# Mutating a minibinder against a nuclear transport factor 2 family protein

The surface we are looking at belongs to a nuclear transport factor 2 family protein. It is mostly helical, with leucine, methionine and aromatic side chains set among charged ones. An 82-residue minibinder covered it, mainly with its first and third helices.

Target sequence: MTDDVSEIVDDLHERAAALSEDDAALGELFTPNFMRRHTEAATFRGFLDDSEWEVATRSDFAAIDEAAFDEYVAARTSFADWEAMLGQASEEWMARQLVE

Starting binder sequence: SLSKKEMRLLIVELLMVIFKELLKLLAEGNVDKVADFLIEKAVENFGVDEKDIPREFLKDVAKELIKIYRKIQKEKEKEKNQ

Modelled complex:
């Protein structure tokens, strides 16, 4: 059909993103309770929507400058950077799986 | 290649998919086995080329996962000893 190499690259990124996660998977990781405790946003999508970046795909997320995103996290959450935020969410998720 | 922040997120999401299989390896505490398993599952689930996976990065992730697992187990033992 129309285009072309750019569309093919976007399809590959979209496929990788769909396999690794969607809004449902992110919601299990960044629960409403987690977001309320650590941020001013109700959801992770809302957290991204409040930012200066237009994030529609995982490719968009990956393209954000690392240091700039870390500063956003530090300014809008109780965490020092993205690694700390993700780490805490991951630890809490793992703990929920191990309750029994 | 993927940015560091996206790569770390993808690994966490992979963890969420494979968690039951991963538990035995986390309990063993063997960094290399955990990293090898993560690579294997990333190739299987994401269709990525193994050559594109930064092995040393996954070994660092494996160390963090083992540490978190041990922390959670210590908290559970603390609760039992109340």
């Amino acid at each position: 059909m129309t285009d072309d190499v750019s569309e093919i690259v976007d399809d590959l990124h979209e496929r990788a993103a769909a396999l690794s996660e969607d809004d449902a998977a992110l919601g299990e990781l960044f629960t409403p309770n987690f977001m309320r405790r650590h941020t001013e946003a109700a959801t992770f999508r809302g957290f991204l929507d409040d930012s200066e970046w237009e994030v529609a795909t995982r490719s968009d997320f990956a393209a954000i400058d690392e240091a700039a995103f870390d500063e956003y996290v530090a300014a809008r959450t109780s965490f020092a950077d993205w690694e700390a935020m993700l780490g805490q969410a991951s630890e809490e998720w793992m703990a929920r799986q191990l309750v029994e | 290649s993927l940015s560091k922040k996206e790569m770390r997120l993808l690994i966490v999401e992979l963890l969420m998919v494979i968690f039951k299989e991963l538990l035995k390896l986390l309990a063993e505490g063997n960094v290399d086995k955990v990293a090898d398993f993560l690579i294997e599952k990333a190739v299987e689930n994401f269709g990525v080329d193994e050559k594109d996976i930064p092995r040393e990065f996954l070994k660092d992730v494996a160390k963090e996962l083992i540490k978190i697992y041990r922390k959670i187990q210590k908290e559970k033992e603390k609760e039992k000893n109340q």

Every structure and binding outcome here was computed, not measured. Each round mutated the best design so far, which I will call the baseline, and was judged against it.

## Round 1: V12N

We began in binder helix 1, where V12 rested against target L29, L86 and S90. With V12N applied, predicted binding was reduced, and the baseline stood. The variant could not be placed reliably on the target. Presumably a polar amide was a poor partner for two leucines.

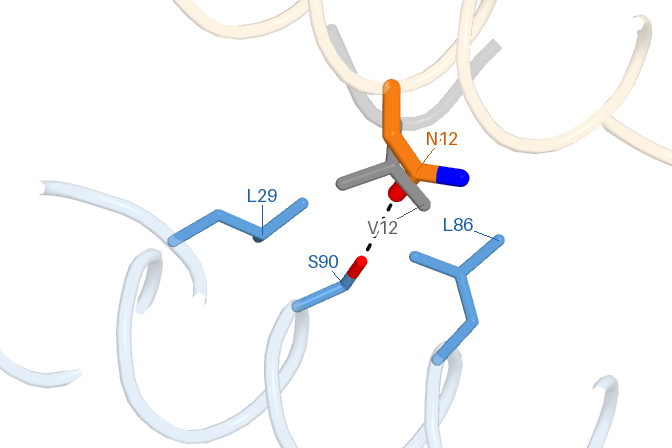
V12N with target L29, L86 and S90, showing the old side chain in gray, the new one in orange and target residues in blue. These views use one predicted model apiece and draw its polar contacts as dashes; the text follows the consensus of the predictions, so the two can differ.

## Round 2: I68Y

Over in helix 3, the binder's I68 lay against target E91 and M94. The bottom line on I68Y was poorer predicted binding, so isoleucine stayed. No dependable pose emerged, though the rigid ring may have been hard to accommodate.

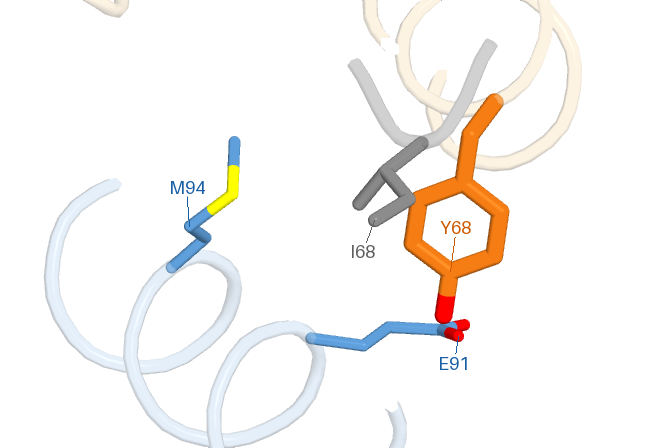
I68Y with target E91 and M94, the variant overlaid on the earlier design's pose.

## Round 3: M16Y

Back in helix 1, binder M16 touched target A25, L29 and W93. M16Y rendered the binder far less potent in the prediction and was dropped. Its placement became uncertain. I suspect flexible methionine fitted a hydrophobic space that tyrosine could not.

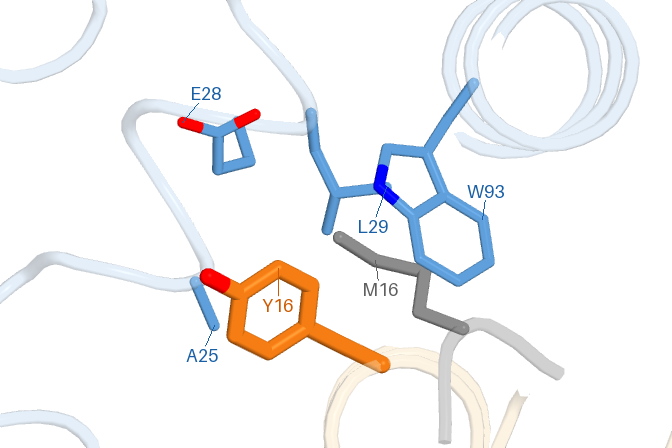
M16Y among target A25, E28, L29 and W93.

## Round 4: N45H

Binder N45, in helix 2, had no lasting contact with the target. My reading of the prediction is that N45H strengthened binding, and the mutation entered the baseline. Histidine only grazed target L19, which hardly explains the gain.

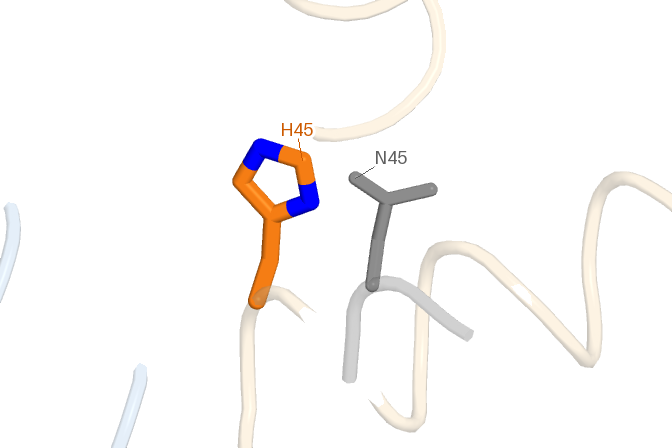
N45H, with no target residue near enough to draw.

## Round 5: K20P

K20, in binder helix 1, had no steady partner on the target. Computed binding for K20P was essentially unaltered, and lysine stayed. Proline found no partner either. It usually strains a helix, but no clear cost showed here.

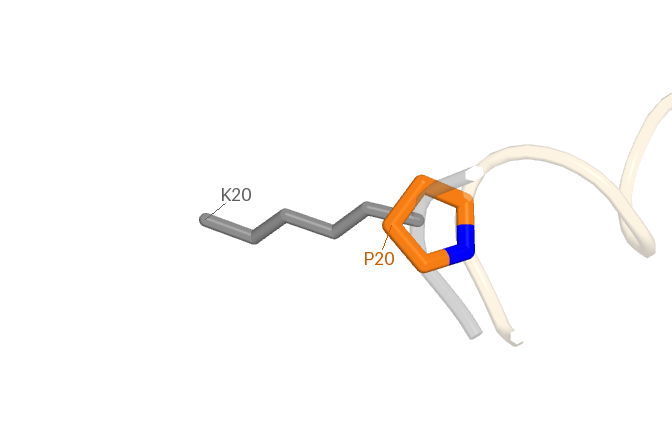
K20P, with no target residue within drawing range.

## Round 6: M7I

Binder M7, also in helix 1, leaned on target V9. With M7I applied, modelled binding was roughly maintained, and the baseline was unchanged. Isoleucine lost that contact, but binder L2 picked up target V9, binder L9 reached target L86, and binder E13 hydrogen-bonded to target S20. These gains may have offset the loss.

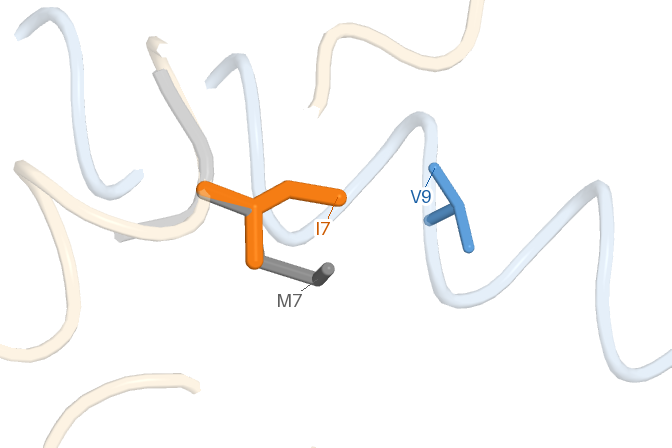
M7I beside target V9.

## Round 7: L9I

In helix 1, binder L9 sat against target L26 and W82. The verdict on L9I was far poorer predicted binding, so leucine stayed.

Isoleucine kept both partners. However, binder K5 lost its salt bridge to target E66, and binder E6 lost both its bridge to target R58 and its contact with F61. Branching closer to the backbone may have nudged this end of the helix out of position.

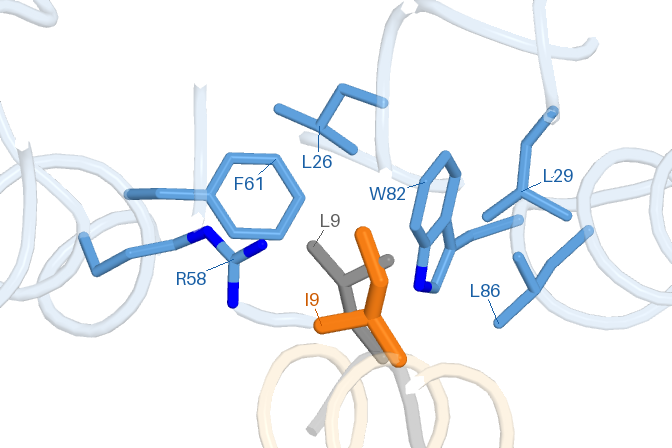
L9I with target L26, L29, R58, F61, W82 and L86.

## Round 8: L23M

Farther along helix 1, binder L23 met target L98. L23M left the binder with far lower predicted potency and was discarded. Methionine still reached L98, and binder L15 gained contact with target W93, so the contacts do not account for the drop.

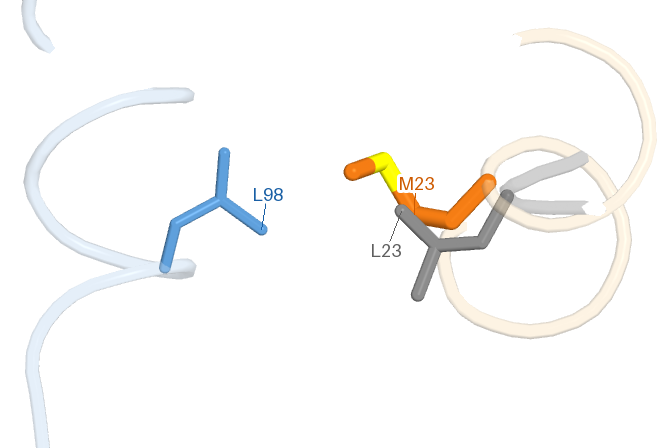
L23M beside target L98, the old binder overlaid on the new pose.

## Round 9: E13I/I68M

Two mutations came together. Binder E13, in helix 1, formed a salt bridge with target R58, while binder I68, in helix 3, touched target E91 and M94. My guess, following the prediction, is that E13I/I68M strengthened binding. Both were carried forward.

I13 now met target A25, and M68 added target S90 to the existing partners. Binder E6 lost its bridge to target R58, and binder L15 loosened from target M94. Better packing may have outweighed the lost charge pairs, but neither mutation can be credited alone.

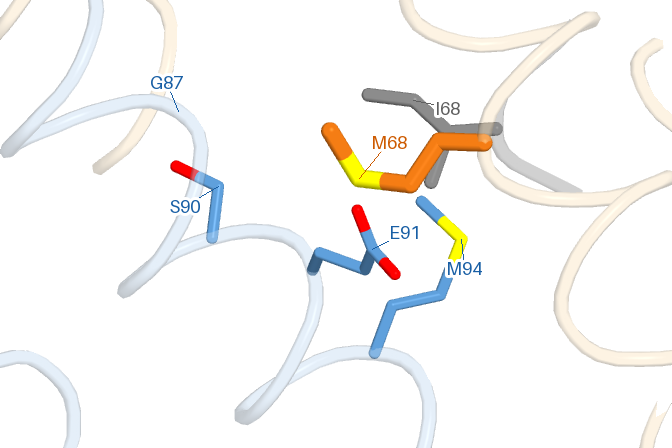
I68M with target G87, S90, E91 and M94.

## Round 10: E6L

In this baseline, E6, early in binder helix 1, touched only target A62. Computed binding for E6L was about the same, so glutamate remained. Leucine reached target R58, F61 and A62, but the broader contact apparently bought little.

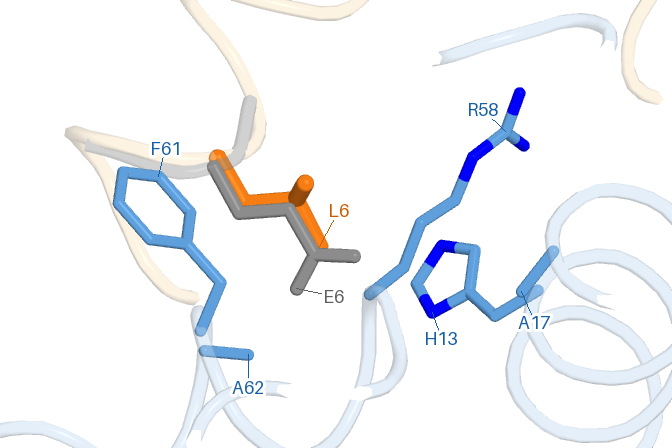
E6L with target H13, A17, R58, F61 and A62.

## Round 11: K5Y/L15W

Both mutations fell in helix 1. Binder K5 hydrogen-bonded to the backbone of target F61, A62 and I64, and lay against E66, F69 and W82. Binder L15 just brushed target W93 and M94. With K5Y/L15W applied, predicted binding was greatly reduced, and neither was kept.

Y5 traded those hydrogen bonds for ones to target D70 and the E66 backbone, while W15 settled against target S90, W93 and M94. Other contacts shifted, with binder L9 leaving target W82 and binder V12 leaving target S90. Either large ring could have displaced the helix.

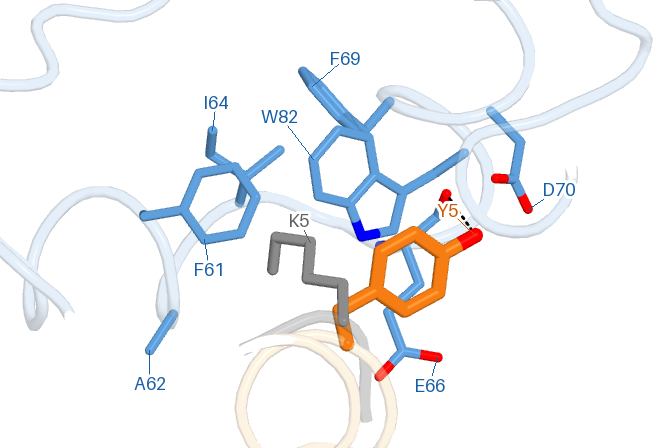
K5Y with target F61, A62, I64, E66, F69, D70 and W82.

## Round 12: L15M

Next, binder L15, with its faint contacts to target W93 and M94, was mutated alone. The bottom line on L15M was improved predicted binding, giving a new baseline. Methionine rested more fully on W93, perhaps because its unbranched, sulfur-containing chain could adapt to the aromatic ring.

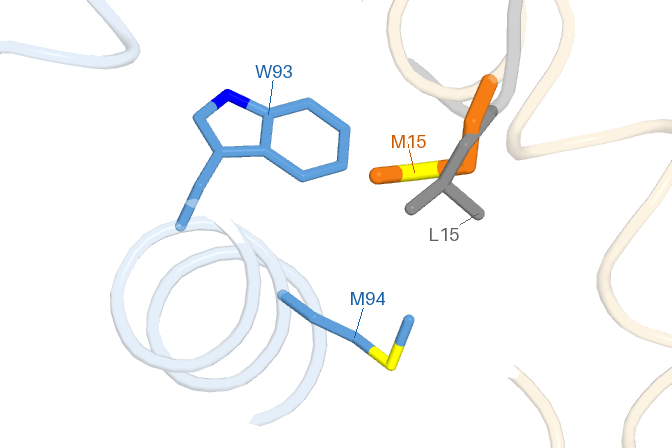
L15M beside target W93 and M94.

## Round 13: F19W

One helical turn along, binder F19 contacted target W93, M94, Q97 and L98. F19W rendered the modelled binder neither clearly more nor less potent, and phenylalanine stayed. Tryptophan kept the same partners, although binder K5 lost its salt bridge to target E66. This patch seemed to have room for either ring.

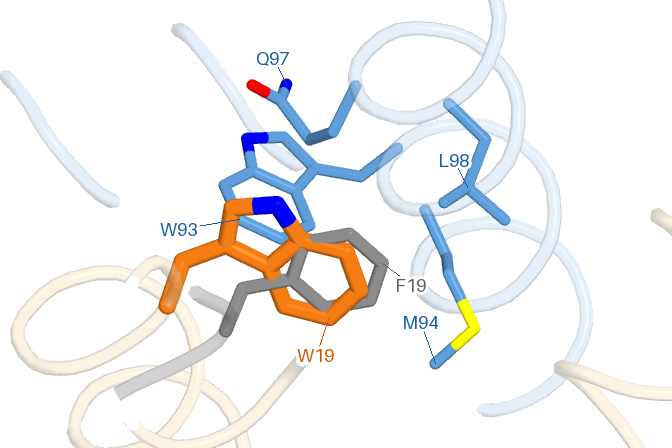
F19W among target W93, M94, Q97 and L98.

## Round 14: M68F

By now, M68 in binder helix 3 lay along target G87, S90, E91 and M94. I take from the prediction that M68F weakened binding greatly, and methionine stayed.

The ring kept E91 and M94 but exchanged G87 and S90 for A95. Binder K71 lost its packing and salt bridge with target E91, and binder I72 lost target M94. Together with the earlier tyrosine, this suggested that rings fit poorly here.

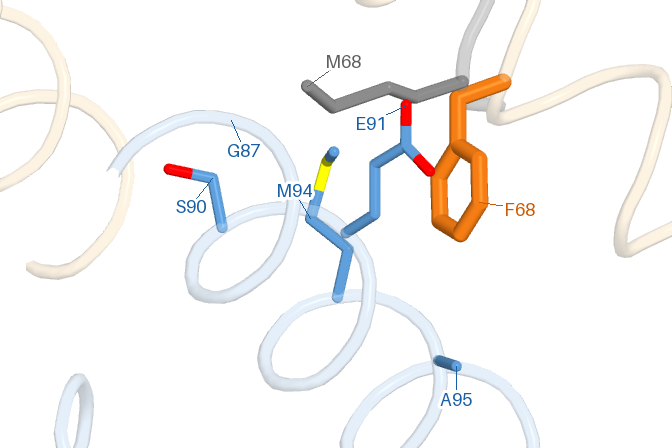
M68F with target G87, S90, E91, M94 and A95.

## Round 15: E6L

E6L returned on a baseline that now included L15M, where binder E6 touched target R58, F61 and A62. Computed for E6L was tighter binding, and the mutation was kept.

Leucine had the same partners, and may have suited their nonpolar parts better than a glutamate lacking its salt bridge. Since the same mutation was neutral earlier, any advantage seemed to depend on context, in a way the contacts do not explain.

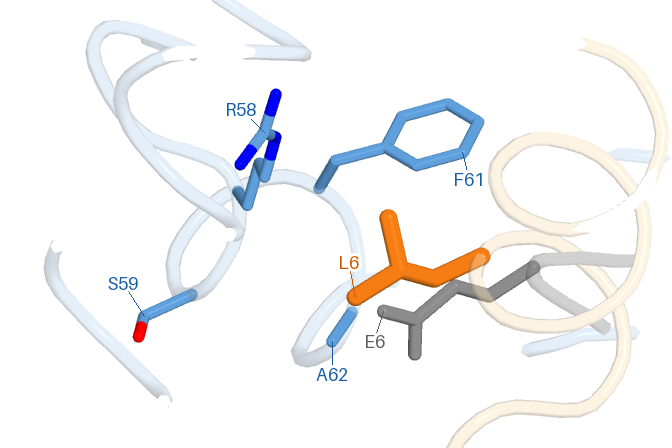
E6L with target R58, S59, F61 and A62.

## Round 16: R8V

Binder R8, in helix 1, formed a salt bridge with target E83 and touched L86. With R8V applied, expected binding was about maintained, and arginine stayed. Valine kept only L86, suggesting that the bridge contributed little, as is common when water competes for the charges.

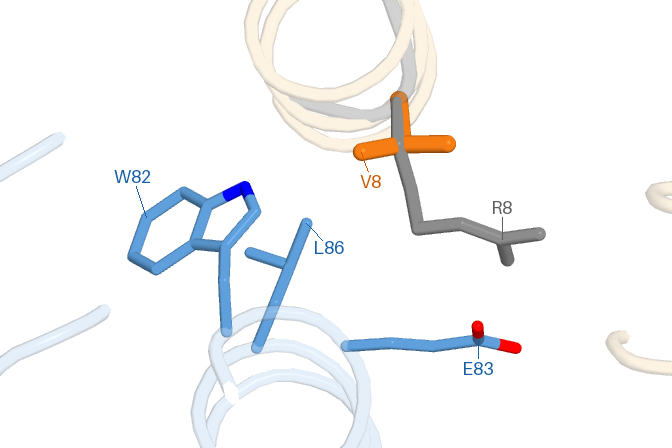
R8V beside target W82, E83 and L86.

## Round 17: K5F

Binder K5 still hydrogen-bonded to the backbone of target F61, A62 and I64, and formed a salt bridge with E66. The verdict on K5F was far poorer predicted binding, so lysine remained.

Phenylalanine lay against target F61, E66, F69 and W82, but its ring could supply neither those hydrogen bonds nor the charge. Binder S3 also lost hold of target A62 and E66. The missing ammonium group probably explains the drop, which would fit the tyrosine variant too.

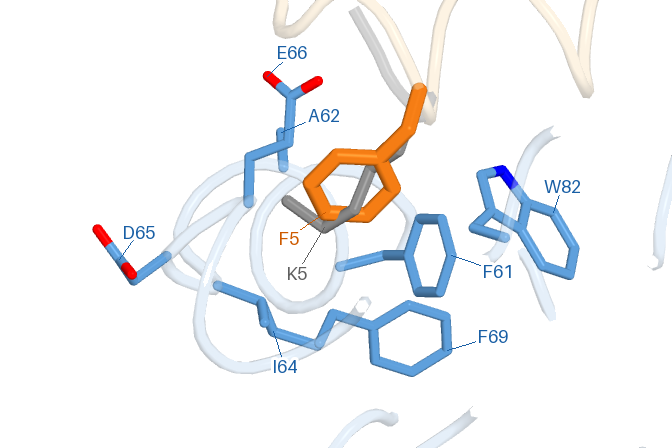
K5F with target F61, A62, I64, D65, E66, F69 and W82.

## The design with E6L/E13I/L15M/N45H/I68M

The best design came from round 15. It was predicted to bind far better than the start, with a confidently modelled interface.

Final binder sequence: SLSKKLMRLLIVILMMVIFKELLKLLAEGNVDKVADFLIEKAVEHFGVDEKDIPREFLKDVAKELIKMYRKIQKEKEKEKNQ

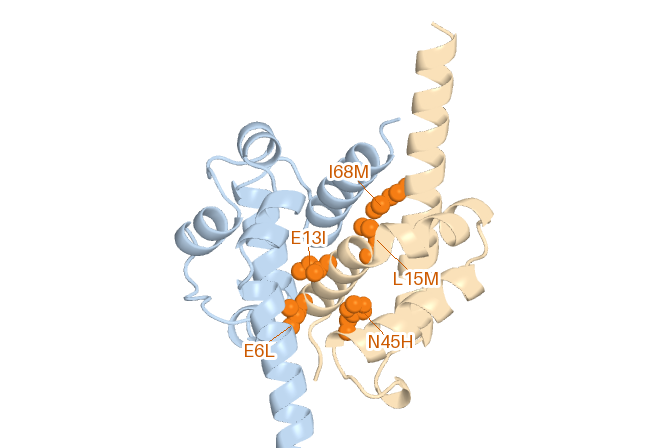
The whole final complex, with the target pale blue, the binder pale orange and side chains that differ from the start as orange spheres.

So what did this target want? In binder helix 1, the predictions favored lysine at position 5, bonded to the target backbone, followed by a hydrophobic face: leucine at 9 and 23, valine at 12, methionine at 15 and 16, and phenylalanine or tryptophan at 19. Leucine at 6 helped in one background, and the salt bridge at 8 seemed dispensable.

In helix 3, they favored a nonaromatic hydrophobic residue at 68, beside binder K71 pairing with target E91 and binder I72 covering target M94 and L98. Methionine at 68 was shown to help only together with isoleucine at 13. Histidine at 45, in helix 2, helped for unclear reasons.

The predictions argued against aromatic rings at binder positions 5, 16 and 68, and against a polar amide at 12. Even the conservative L9I and L23M were costly, so side-chain shape appeared to matter alongside hydrophobicity.